Student: Which surface of the target, an ANTAR domain-containing protein, does this 88-residue minibinder cover?

Target: MRETELHRIAELQAEVDQLKEAMASHAVVDQAIGMVVALGRVSPDEGWEILKEVSQHTNIKLRNIADLILVWGRRGDIPPDVRAALENSLDRHGPVQVPGAPRPAPAPSEAD

Starting binder: SQYERDVQEAIDAYEEAAALIRAGADETAVFERFAARMDKFVPAKVRAFFDFMLSNARETARSGTKEEVVAILKGVMYFILPVLEGQQ

Here is the predicted structure of the unmutated complex.
């Protein structure tokens, strides 16, 4: 009985830890979507599709693409192959909302 | 802590800007105030990044919907939060 209670407590703690990790992972992806929206002038749904396309093209897990985008915003560094995949995906989704306007420029550190 | 206050200020700045844009306030004034509230959080090395995202919000205000503008400002807030974390 007491051993059963200790076993149940351990199971509940493991479940809580798994939930916390899932929430943290989801928050990172949401943050990366927000940055893609701000950089590319795309909708949140398009931002999600862009992350998936970059992940598929580079064979890097989606969470890791999101992490790289957050590091890019913080430090200005992004792997060249990830940057190229991101730029190509943005061009396919690029929302030219104004007649005659060029597509939004990439971040200045990218252009340099 | 200062970090927690700075995070709250960044969130508050976004929530204020979003509410004002949705209410139909003058977007130029909203962007100026939002930028002023965020300015102290933006280090020099990523200033161009911040300015570029704000320019996207300003351009979207001329041709897009209020919700598109709010989504861009939310992205700016999401950029600021990791910057603040990295400064601890």
């Amino acid at each position: 009985m007491r051993e059963t209670e200790l076993h149940r407590i351990a199971e509940l703690q493991a479940e809580v830890d798994q939930l916390k990790e899932a929430m943290a992972s989801h928050a990172v992806v949401d943050q990366a979507i927000g940055m893609v929206v701000a950089l590319g002038r795309v909708s949140p749904d398009e931002g999600w599709e862009i992350l998936k396309e970059v992940s598929q093209h580079t064979n890097i897990k989606l969470r890791n693409i999101a992490d790289l985008i957050l590091v890019w915003g913080r430090r200005g560094d992004i792997p060249p192959d990830v940057r190229a995949a991101l730029e190509n995906s943005l061009d396919r989704h690029g929302p030219v909302q104004v007649p005659g306007a060029p597509r939004p420029a990439p971040a200045p550190s990218e252009a340099d | 802590s200062q970090y927690e206050r700075d995070v709250q200020e960044a969130i508050d700045a976004y929530e204020e800007a979003a509410a004002l844009i949705r209410a139909g306030a003058d977007e130029t004034a909203v962007f100026e105030r939002f930028a002023a509230r965020m300015d102290k959080f933006v280090p020099a090395k990523v200033r161009a990044f911040f300015d570029f995202m704000l320019s996207n919000a300003r351009e979207t205000a001329r041709s897009g919907t209020k919700e598109e503008v709010v989504a861009i400002l939310k992205g700016v807030m999401y950029f600021i939060l990791p910057v603040l974390e990295g400064q601890q």

Tutor: A mostly helical patch, where the target's nonpolar M35, A38, L39 and W72 lie alongside polar Q31, R41 and R74. The binder covers it with helices 3 and 4. All structures and binding outcomes here are computed predictions, with no experimental measurement behind them. Each round is compared with the template, the best design so far.

Student: What does M53F do in binder helix 3?

Tutor: It is predicted to weaken binding. M53 rests against the target's A38 and L39, whereas the variant cannot be placed reliably. A rigid ring may not fit where flexible methionine does.

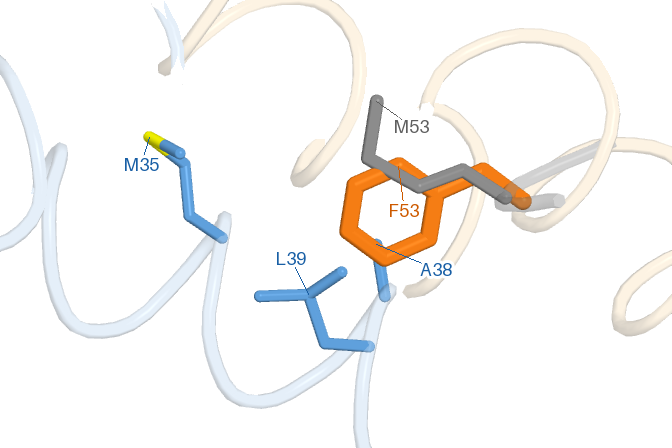
M53F overlaid on the template pose near M35, A38 and L39, with the old side chain gray, the new one orange and target residues blue. Here and below, any dashes link polar atoms that lie close in one sampled model; the discussion ignores those that don't recur across predictions.

Student: And K45E, in a binder loop?

Tutor: Predicted binding is essentially unchanged, so the template stays. K45 only grazes the target's R74, and glutamate finds no lasting partner, which may be why reversing the charge matters little.

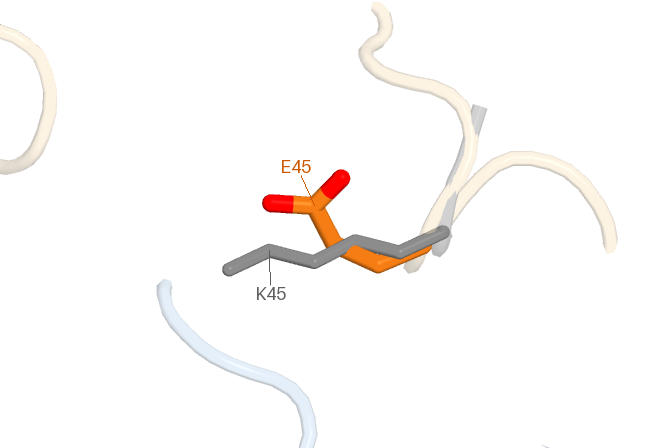
K45E, with the old binder overlaid on the new pose and no target residue close enough to draw.

Student: What about F52R in helix 3?

Tutor: It is a better predicted binder and becomes the template. F52 lay against the target's L39, which arginine only brushes, but binder E85 gains a salt bridge to target R74. The benefit may therefore be indirect.

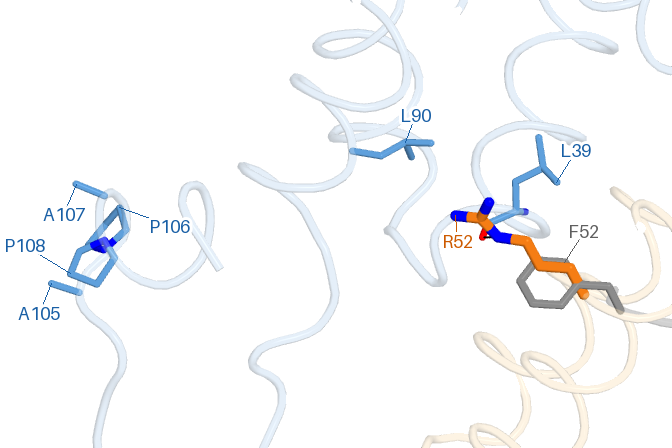
F52R with target L39, L90 and A105 through P108.

Student: How does A71D in helix 4 fare?

Tutor: It is expected to hurt greatly. A71 lightly touches the target's V37, and with aspartate no dependable binding arrangement emerges. Placing a charge beside that nonpolar side chain is probably costly.

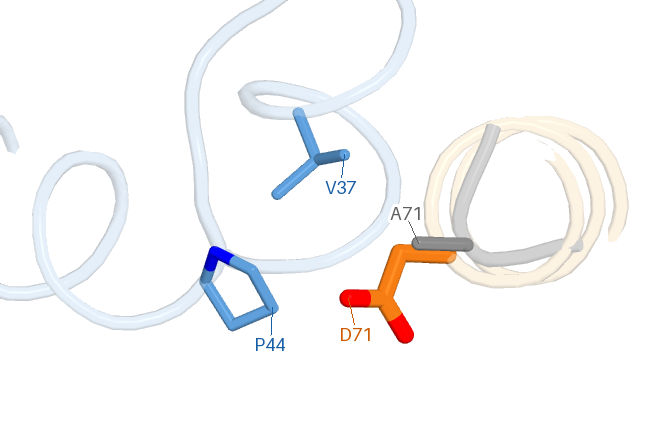
A71D overlaid on the template pose near target V37 and P44.

Student: And G75S, a turn further along?

Tutor: The modelled interface deteriorates sharply. G75 skims the target's G34, M35 and A38, while serine leaves the binder's placement uncertain. The helices may approach too closely here for even a small side chain.

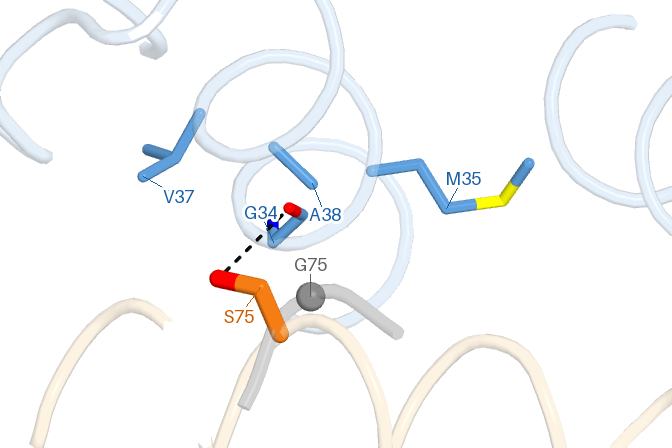
G75S with target G34, M35, V37 and A38.

Student: What happens with P82Y, also in helix 4?

Tutor: It is a far poorer predicted binder. P82 sits against the target's L70, and its backbone hydrogen-bonds to R74. The variant has no trustworthy pose, perhaps because the ring is too bulky for this site.

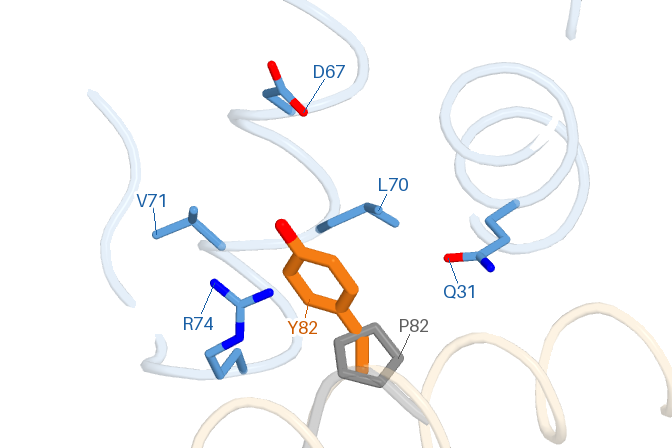
P82Y overlaid on the template pose near target Q31, L70 and R74.

Student: What does N56Q do in helix 3?

Tutor: It is predicted to weaken binding severely. N56 hydrogen-bonds to the backbone of target A38 and L39 and leans on R41; with glutamine, the docking is uncertain. Backbone partners cannot easily move, so one extra methylene could spoil the geometry.

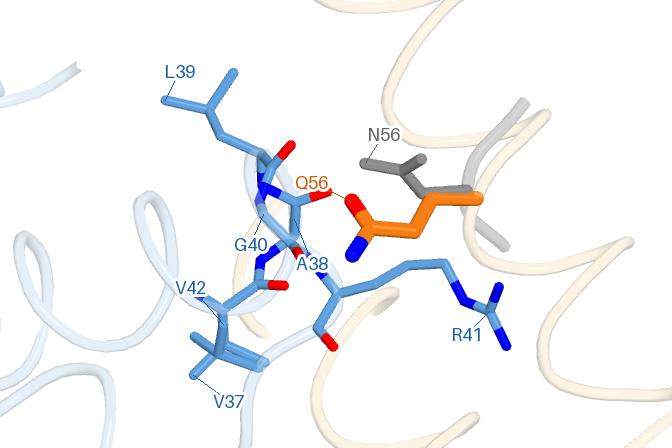
N56Q overlaid on the template pose near target V37 through V42.

Student: And V46Y, in the binder loop?

Tutor: This edit is expected to hurt badly. V46 just reaches the target stretch from W72 to G76, and the variant settles into no convincing position. Tyrosine may need more room than that stretch offers.

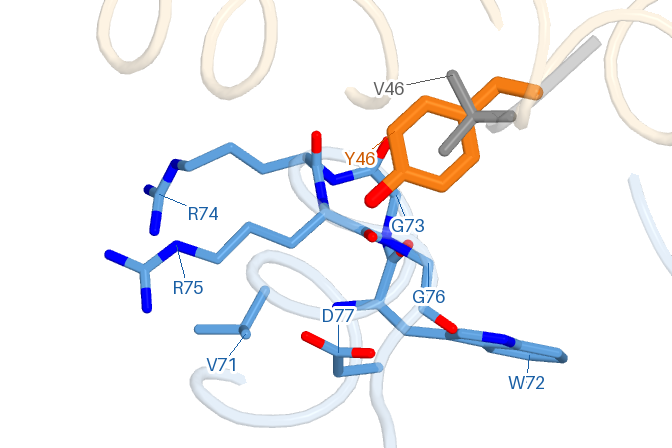
V46Y overlaid on the template pose near target V71 through D77.

Student: What about P82Q?

Tutor: The modelled interface improves greatly, making F52R/P82Q the template. Like proline, glutamine contacts the target's L70 and hydrogen-bonds to R74, but it also lies along R74 and hydrogen-bonds to Q31. Binder R52 now rests on target L39 and forms a salt bridge with E87. A slender, flexible amide apparently reaches polar partners where tyrosine cannot fit.

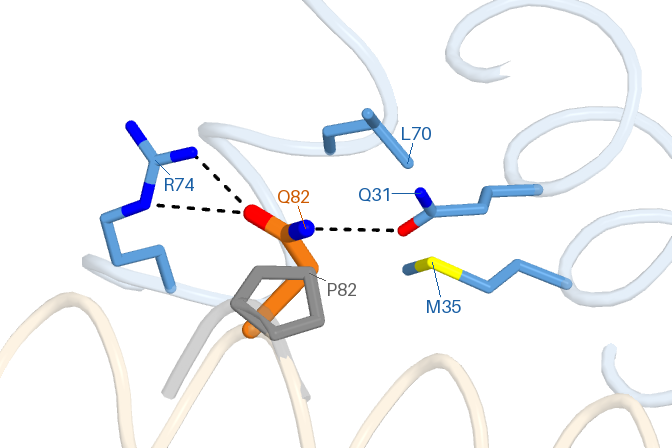
P82Q with target Q31, M35, L70 and R74.

Student: How does G86Y, near the end of helix 4, fare?

Tutor: It is a much poorer predicted binder. Glycine hardly met the target's R74, while tyrosine presses against R74 and R75. However, binder E85 loses its salt bridge to R74, so the ring may disturb that arginine's other interactions.

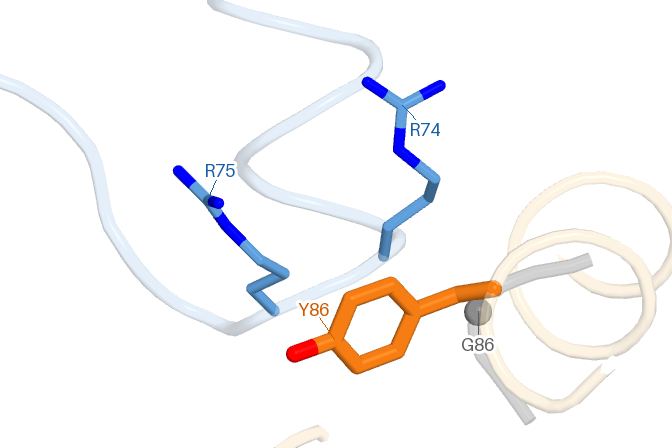
G86Y with target R74 and R75.

Student: And I72V, earlier in that helix?

Tutor: Binding is predicted to weaken substantially. Both side chains contact the target's A38, so the contacts do not explain the drop. Valine, one carbon smaller, might fill the space less well.

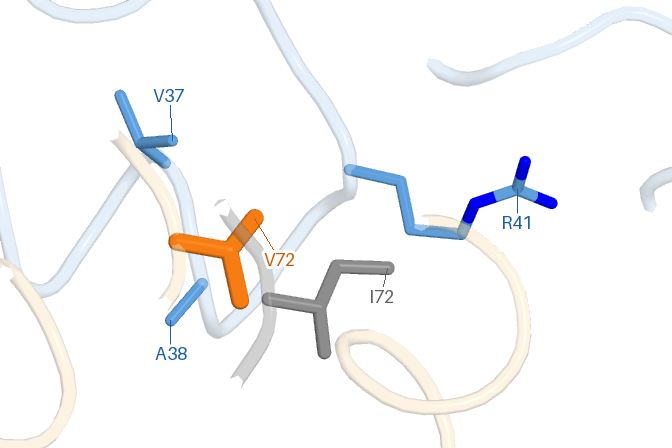
I72V with target V37, A38 and R41.

Student: What does V46Y do on the current template?

Tutor: Again, it is expected to hurt greatly. Where valine made only glancing contact, tyrosine hydrogen-bonds to the backbone of target R74 and G76 and rests on G76. But binder K45 loses target R75, and binder F49 loses M35 and G73. The new bonds seem to come at the expense of neighbouring packing.

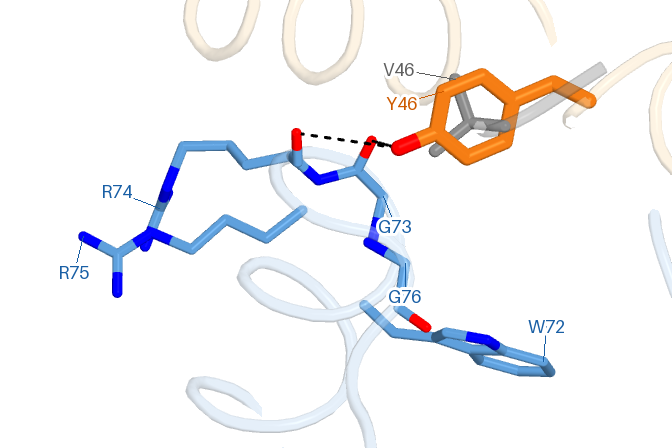
V46Y with target W72 through G76.

Student: What about F49Y in helix 3?

Tutor: The modelled interface deteriorates. F49 touches the target's M35, L39, W72 and G73, while tyrosine keeps only W72. The salt bridges from binder R52 to target E87 and binder E85 to target R74 also disappear. The added hydroxyl may suit this nonpolar patch poorly.

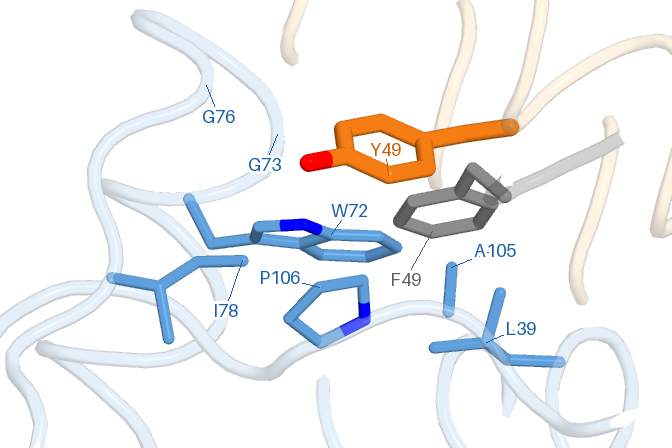
F49Y with target residues including L39, W72, G73 and G76.

Student: And F49L?

Tutor: It is predicted to strengthen binding, and the template becomes F49L/F52R/P82Q. Leucine also keeps only the target's W72, so losing the other contacts cannot alone explain tyrosine's result. Here no loss appears elsewhere, and binder Q82 gains contact with target G73. A smaller nonpolar residue may let its neighbours seat better.

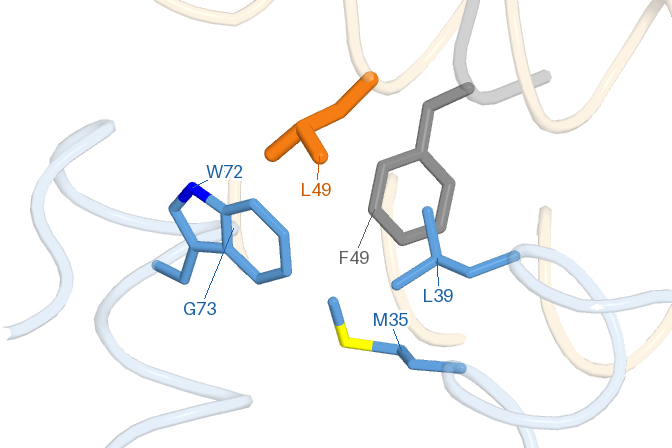
F49L with target M35, L39, W72 and G73.

Student: What happens with F79I in helix 4?

Tutor: The modelled interface deteriorates markedly. F79 spans the target's M35 and G73, but isoleucine reaches only M35. The binder shifts, and its M53 loses target M35, although its E59 gains a salt bridge to R41. The ring probably helps hold the binder in position.

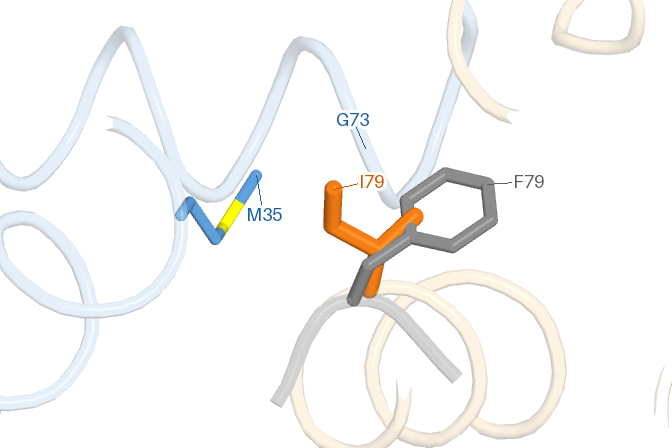
F79I with target M35 and G73.

Student: And I72L?

Tutor: Predicted binding stays about level, and the template keeps I72. Leucine retains the contacts with target A38 and R41 and adds V37. Taken with valine's result, this suggests that size matters more here than branching.

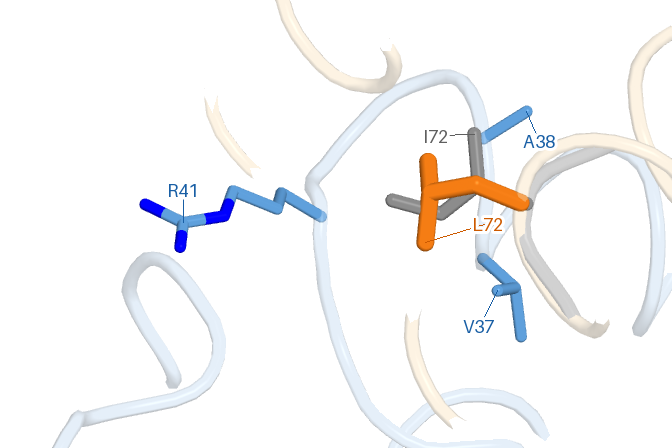
I72L near target V37, A38 and R41, with the old binder overlaid on the new pose.

Student: Which design ranks highest overall?

Tutor: F49L/F52R/P82Q, a far better predicted binder than the start. Its sequence is: SQYERDVQEAIDAYEEAAALIRAGADETAVFERFAARMDKFVPAKVRALFDRMLSNARETARSGTKEEVVAILKGVMYFILQVLEGQQ

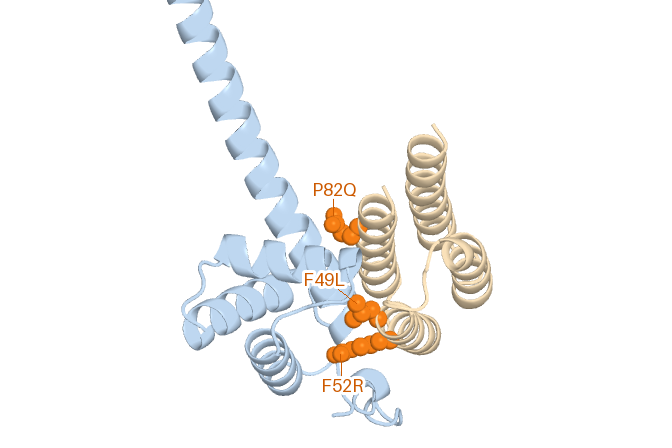
The whole final complex, with the target pale blue, the binder pale orange and the F49L/F52R/P82Q side chains as orange spheres.

Student: So what does this target want from a binder?

Tutor: The predictions favor a closely fitted nonpolar centre. That means flexible M53 against the target's M35, A38 and L39, aromatic F79 across M35 and G73, leucine at binder position 49 against W72, and isoleucine or leucine at binder position 72 against A38.

Around it, they favor polar side chains with suitable reach. Binder N56 hydrogen-bonds to the target backbone at A38 and L39, binder T60 and S63 to R41, and binder Q82 to Q31 and R74. In the final model, binder R52 forms salt bridges with target E87 and E110, despite the like charge of target R83 nearby.

They favor keeping binder A71 and G75 small, and avoiding tyrosine at 46, 49, 82 and 86, phenylalanine at 53, a longer amide at 56, valine at 72 and isoleucine at 79.